Q: A glutamate on one strand of the target, a bacterial ABM domain-containing protein, sits against several side chains of this nanobody.

Target: MIALVVTINIKPGFKDQFMASMMGDARGSNNDEPGCLRFDVLQDNEDENQIHLYEIYKDDAAVEAHRNAPHYVKWREECKDWFATENVRRLATPVYPPPEKWEKRAPVD

Starting binder: EVQLLESGGGLVQPGGSLRLSCAASGFTFSFYNMYWVRQAPGKGPEWVSTISAFDDITWYADSVKGRFTISRDNSKNTLYLQMNSLRAEDTAVYYCAKALRYIGGKPELYRGQGTLVTVSS

The two are predicted to dock like this:
């Protein structure tokens, strides 16, 4: 089980377009990827052009499945020119809840 | 244990091209942003380029934009730097790097041993 904690800096002026595309990736990941247990999109409270992603995958193969998913590929192509900086990505191991207590989230509109 | 092994450096004339390679092992290569950093003789390290972990989004120092191309092949755990239109000021040891951690949103990097590029007429 692997967590990705990601911070994204969006180019000023592109927030609305970025967030519209981001919702497609988030819905696809949450609803259509069996190995994606969480995909949360968080708005930074101090910087309107910064968001944080909280992603939980069951294993490395699930992370690779995400990278090949149609919703991810679409998001990447739509957003490629709207990143202000490189993403900050932290890999983490979930400690609590314990791995055996994790269930995939139900589909969300 | 993380290992980064750079290759492809050498002597080249101004206007020439080189392709650097970096063989990575000891970590899940596809999960990490990868970097090229260079250090000219008697100078501090200079960031050259970044490639994102899950896409082809790339970033370049102004000094190399339009001349250098970073790429990766996750199936071979290999990072590349294509260097075109080389200039004398590109002379440096080139290091492949990966992020170890982020401090205040800035990556702390682990570097390989480096490969020397000399651009001289």
């Amino acid at each position: 089980m692997i967590a990705l904690v990601v911070t994204i800096n969006i180019k000023p002026g592109f927030k609305d377009q970025f967030m519209a595309s981001m919702m497609g990736d988030a819905r696809g990941s949450n609803n259509d990827e069996p190995g994606c247990l969480r995909f949360d999109v968080l708005q930074d409270n101090e910087d309107e052009n910064q968001i944080h992603l909280y992603e939980i995958y069951k294993d490395d193969a699930a992370v690779e499945a995400h990278r090949n998913a149609p919703h991810y590929v679409k998001w990447r192509e739509e957003c490629k020119d709207w990143f202000a900086t490189e993403n900050v990505r932290r890999l983490a191991t979930p400690v609590y809840p314990p791995p055996e207590k994790w269930e995939k989230r139900a589909p969300v509109d | 244990e993380v290992q980064l092994l750079e290759s492809g450096g050498g002597l080249v004339q101004p206007g020439g091209s080189l392709r650097l390679s970096c063989a990575a092992s000891g970590f899940t290569f596809s999960f990490y942003n990868m970097y090229w950093v260079r250090q000219a003789p008697g100078k501090g390290p200079e960031w050259v380029s970044t490639i994102s972990a899950f896409d082809d989004i790339t970033w370049y120092a102004d000094s190399v934009k339009g001349r250098f191309t970073i790429s990766r092949d996750n199936s071979k755990n290999t990072l590349y730097l294509q260097m075109n239109s080389l200039r004398a000021e590109d002379t440096a040891v080139y290091y492949c790097a990966k992020a170890l951690r982020y401090i205040g949103g800035k990556p702390e990097l682990y570097r390989g041993q480096g490969t020397l590029v000399t651009v001289s007429s």

What surrounds that glutamate?

A: Target E86 meets binder Y35, T50 and W59, while binder F31 and F54 lie between the target's strands and helices. These structures, and every effect described, come from computational prediction rather than measurement.

Q: If the binder carries F to L at position 31 and W to Y at position 59, does binding get stronger?

A: No, it is predicted to weaken greatly. Binder F31 rests on target I2, D60, V63 and L91, and binder W59 covers target F83 through E86. Smaller side chains may underfill these surfaces, but the variant cannot be placed reliably.

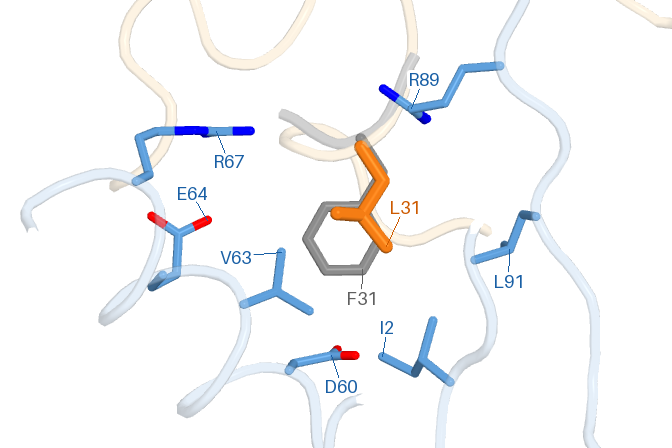
F to L at position 31 (old side chain gray, new orange), with target I2, D60, V63 and L91 in blue. Each close-up shows one of several predicted models, with close polar atoms joined by dashes; the text goes by what most predictions agree on, which may be fewer bonds.

Q: How does binding shift with N to Y at position 33 and D to W at position 56?

A: Sharply downward in the prediction, leaving no dependable structure. Binder N33 hydrogen-bonds to target R89 and the N87 backbone, whereas binder D56 only grazes target R76. Either bulky replacement could cause crowding.

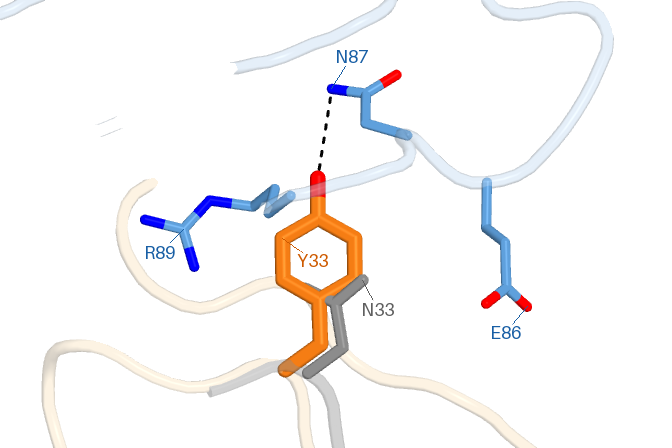
N to Y at position 33, with target E86, N87 and R89.

Q: Does S to D at position 30 with Y to W at position 102 outperform the parent?

A: No, they are predicted to perform alike. Binder D30 trades hydrogen bonds to target E64 and R67 for a like charge near E64, while binder W102 adds a bond to the target's R89 backbone. The effects may cancel.

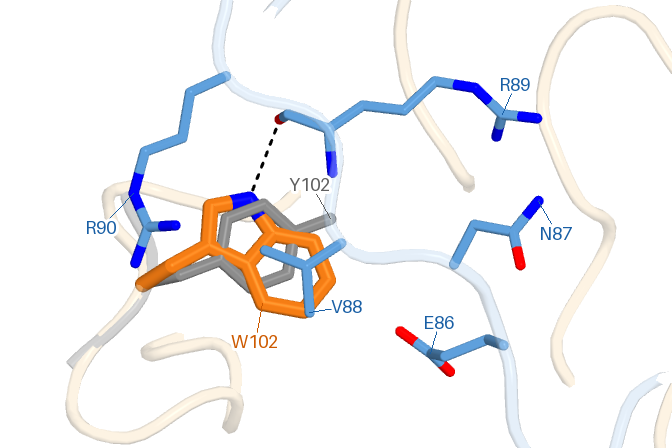
Y to W at position 102, with target V88, R89 and R90.

Q: What is the net effect of F to P at position 31 and W to P at position 59?

A: A large predicted loss, with no trustworthy placement. Both aromatic surfaces disappear, and proline may also distort the binder's backbone.

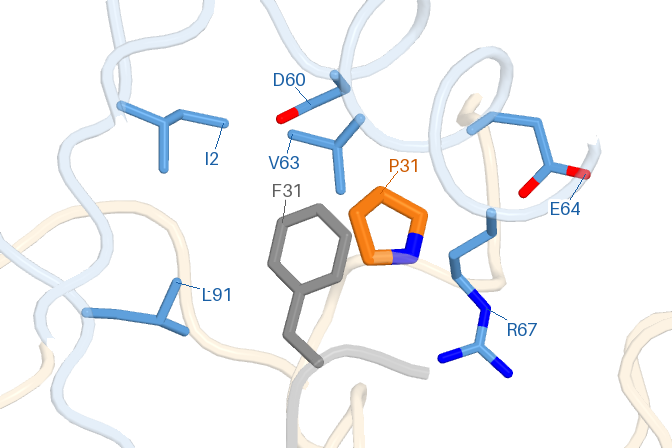
F to P at position 31, with target I2, V63 and L91.

Q: Is F to L at position 31 with S to R at position 52 predicted to bind better?

A: No, predicted far worse, and its arrangement is uncertain. Binder S52 has no consistent target contact, so arginine might crowd the interface, though losing the neighboring loop's F31 ring could also be responsible.

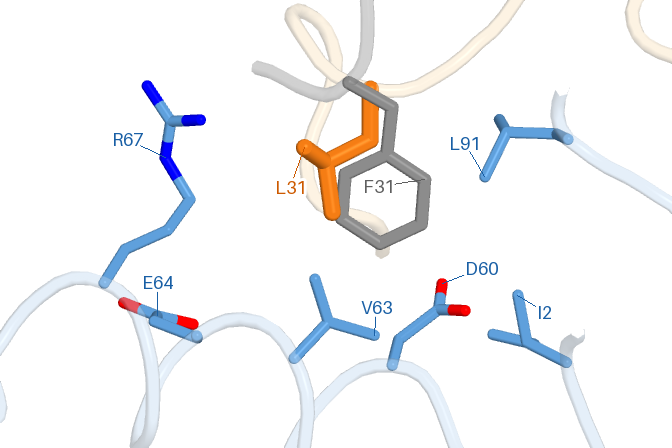
F to L at position 31, with target D60, V63 and L91.

Q: Would D to E at position 55 strengthen binding?

A: Yes, predicted binding strengthens, and this becomes the parent. Binder D55 touches only target R76. One carbon longer, glutamate also reaches target W75 and F83, hydrogen-bonds to N87 and forms a salt bridge with R89, although binder N33 loses its bond to that arginine.

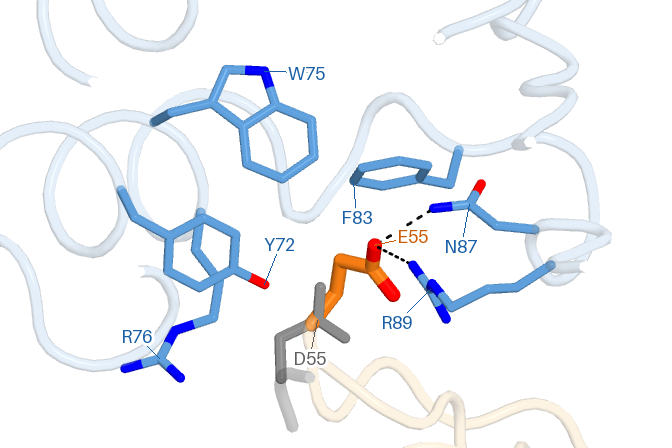
D to E at position 55, with target W75, N87 and R89.

Q: Which way does binding move with F to L at position 54 and W to Q at position 59?

A: Steeply downward, by prediction. Binder F54 nestles among target L4, V63, R67 and R89, and binder W59 lies on target T85 and E86. Lost aromatic packing is a plausible cause, but no reliable structure confirms it.

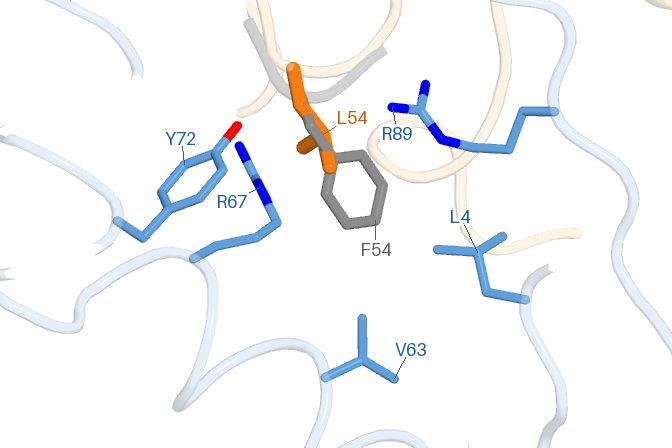
F to L at position 54, with target L4, V63, R67 and R89.

Q: Does F to Y at position 31 with Y to D at position 32 beat the parent?

A: Yes, it is predicted to, and both substitutions carry forward. Binder Y31 stays against target V63 and L91 and hydrogen-bonds to D60, while binder position 32 lets go of target L91. The added hydroxyl may explain the gain, but neither substitution appears alone.

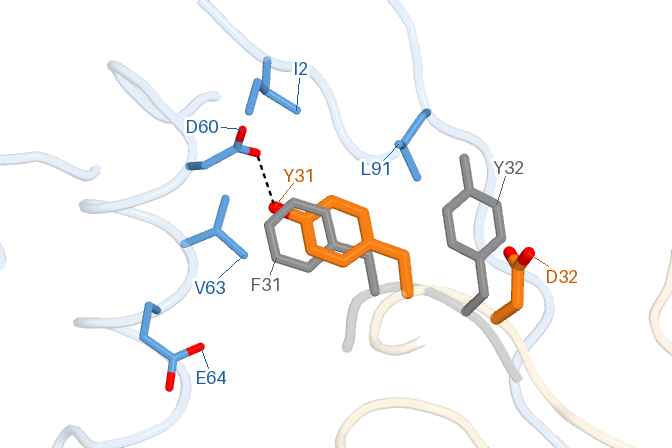
F to Y at position 31 and Y to D at position 32, with target D60, V63 and L91.

Q: What is the net effect of Y to W at position 102 by itself?

A: A predicted loss. Tryptophan keeps target V88 and reaches E86, but binder N33 and S52 slip off that glutamate, and binder W59 leaves target F83. On this parent, the larger ring may unsettle its neighbors.

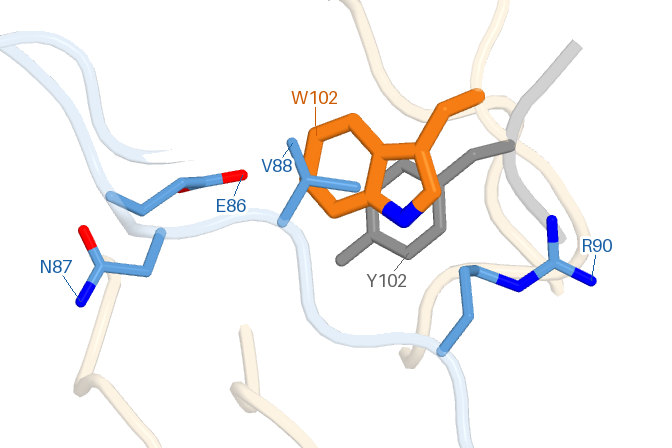
Y to W at position 102, with target E86 and V88.

Q: Do D to Q at position 56 and Y to L at position 102 make a better predicted binder?

A: No, predicted much worse. The backbone of binder Q56 bonds to target R76, and binder L102 still touches target V88, but binder W59 loses its hold on target A84. These changes hardly explain so large a drop.

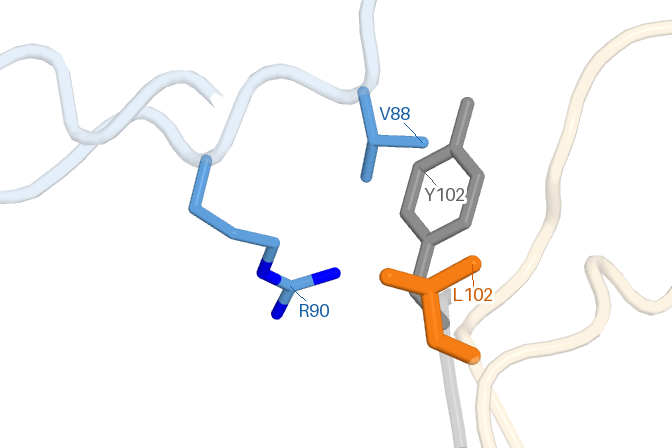
Y to L at position 102, with target V88 and R90.

Q: With E to Q at position 55, does binding get stronger?

A: No, predicted binding stays about the same, so the parent keeps E55. Glutamine loses the salt bridge to target R89, retains W75, R76 and N87, and hydrogen-bonds to Y72. Reach and polarity seem to matter more than charge here.

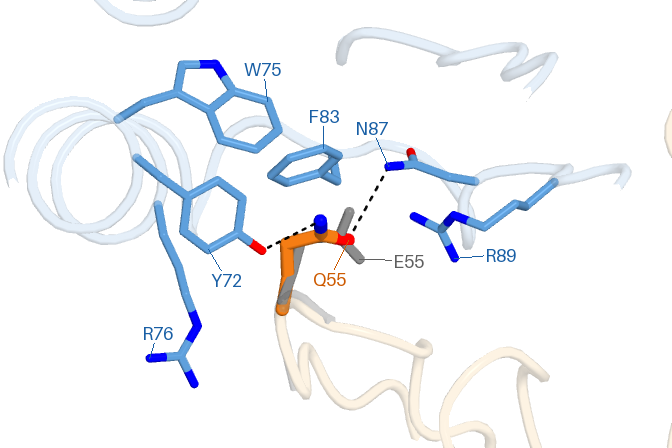
E to Q at position 55, with target Y72, N87 and R89.

Q: How does binding shift with Y to M at position 31 and N to Y at position 33?

A: Far downward, as computed, with no credible complex. Methionine lacks the hydroxyl for target D60, and tyrosine may be too large for the spot beside target E86 and N87.

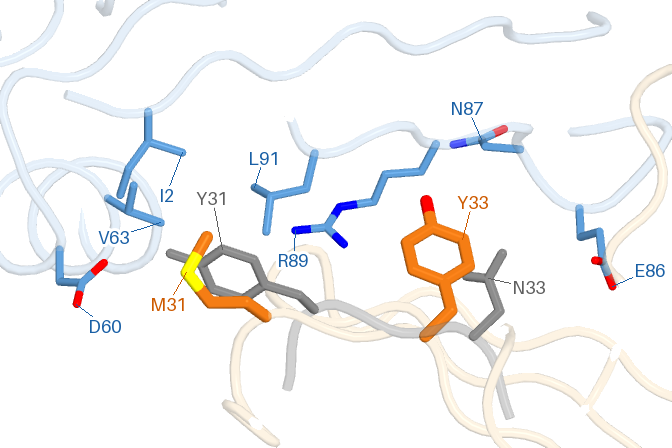
Y to M at position 31 and N to Y at position 33, with target D60, E86 and N87.

Q: Does N to D at position 33 with F to I at position 54 outperform the parent?

A: No, it is predicted to underperform badly, and its placement is unresolved. Aspartate might be repelled by target E86, and branched isoleucine may fit the phenylalanine's pocket poorly.

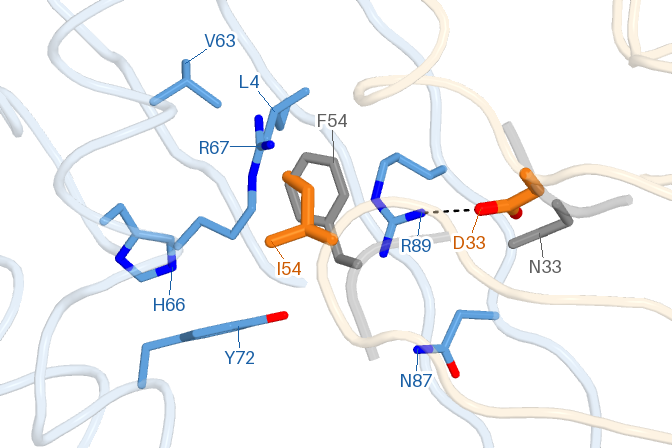
N to D at position 33 and F to I at position 54, with target L4, N87 and R89.

Q: What results from Y to L at position 31 and A to K at position 99?

A: A net loss in predicted binding. Binder K99 gains a salt bridge with target E86, but binder L31 gives up target D60 and V63, keeping only L91. Binder F54 also shifts off target L4. The new charge pair apparently cannot compensate.

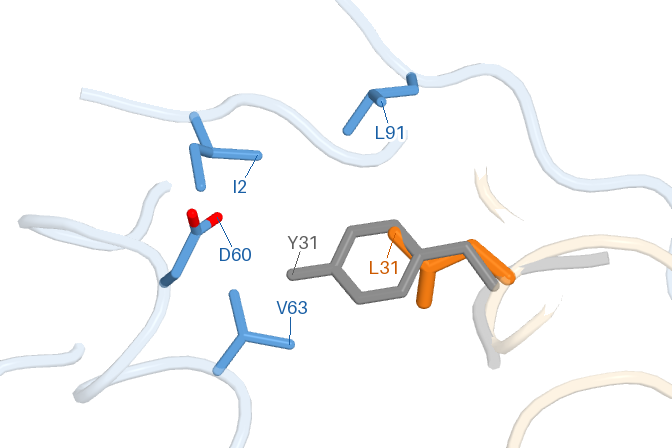
Y to L at position 31, with target D60, V63 and L91.

Q: Is T to R at position 50 with D to Y at position 56 expected to bind better?

A: No, predicted worse. Binder R50 forms a salt bridge with target E86, and binder Y56 leans on target R76. However, binder W59 loses target F83 and its bond to the A84 backbone, perhaps displaced by the arginine.

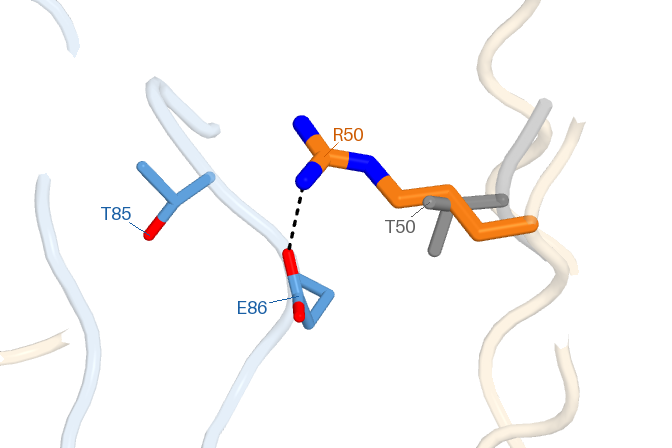
T to R at position 50, with target T85 and E86.

Q: Would I to V at position 57 and G to N at position 105 strengthen binding?

A: Yes, modelled binding strengthens, making this the parent. Binder V57 keeps target K80 and F83, binder N105 gains target V88, and the backbones of binder S30 and A53 bond to target R67. The credit cannot be divided between the substitutions.

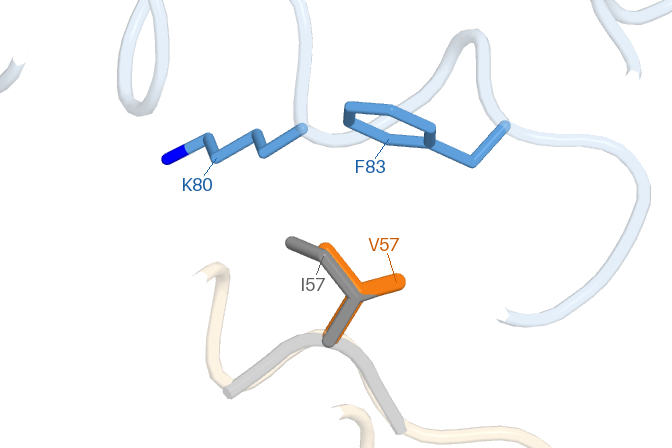
I to V at position 57, with target K80 and F83.

Q: How does binding respond to F to E at position 54 and N to L at position 105?

A: It is predicted to fall. Binder E54 forms salt bridges with target R76 and R89 but abandons L4, V63 and R67, while binder L105 adds target T7. The lost nonpolar packing probably outweighs these gains.

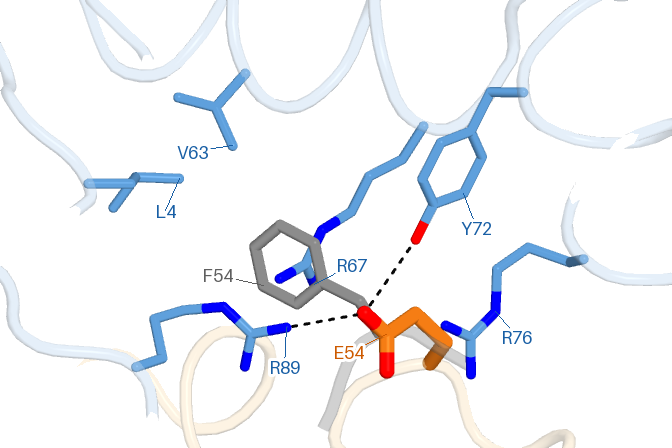
F to E at position 54, with target L4, V63, R76 and R89.

Q: Does P to L at position 107 outperform the parent?

A: No, it underperforms in the prediction. Either residue merely brushes target E86, and binder Y102 even gains target R90, so the contacts offer no explanation. Proline's rigidity may support the CDR3 loop.

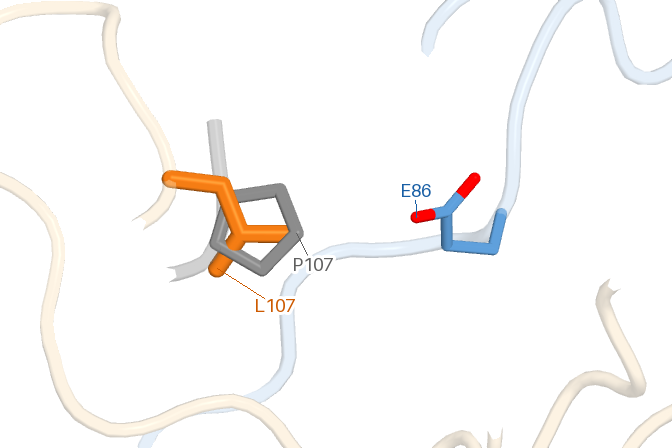
P to L at position 107, with target E86.

Q: Which variant ranks highest overall?

A: The binder carrying Y31, D32, E55, V57 and N105. It is predicted to bind far better than the start, with a confidently modelled interface.

Its sequence: EVQLLESGGGLVQPGGSLRLSCAASGFTFSYDNMYWVRQAPGKGPEWVSTISAFEDVTWYADSVKGRFTISRDNSKNTLYLQMNSLRAEDTAVYYCAKALRYIGNKPELYRGQGTLVTVSS

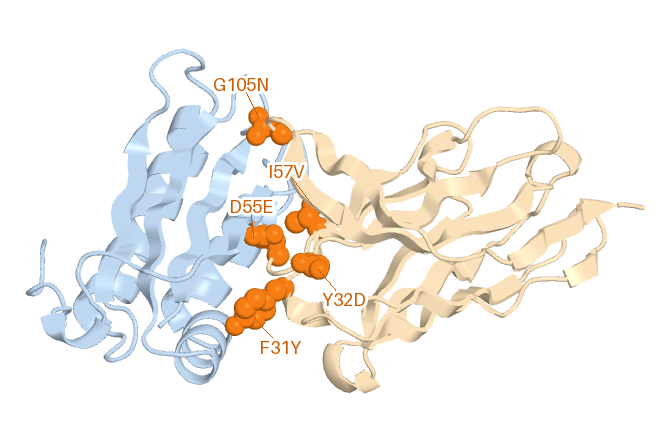
The whole final complex, with target pale blue, binder pale orange and side chains that differ from the start as orange spheres.

Q: What does this target want from a binder?

A: The predictions favor aromatic anchors: binder Y31 against target D60, V63 and L91, binder F54 among target L4, V63, R67 and R89, and binder W59 along target F83 through E86. That evidence comes from paired substitutions, so each ring's share is uncertain. They also favor glutamate or glutamine at binder position 55, long and polar enough to bond with target N87. The best variant keeps a small, neutral N33 beside target E86, and sets its Y102 and N105 against target V88.

The predictions argue against shrinking the anchors, enlarging binder position 33, or putting leucine at 107. New salt bridges to target E86, R76 or R89 bring no predicted gain in variants that loosen an aromatic anchor.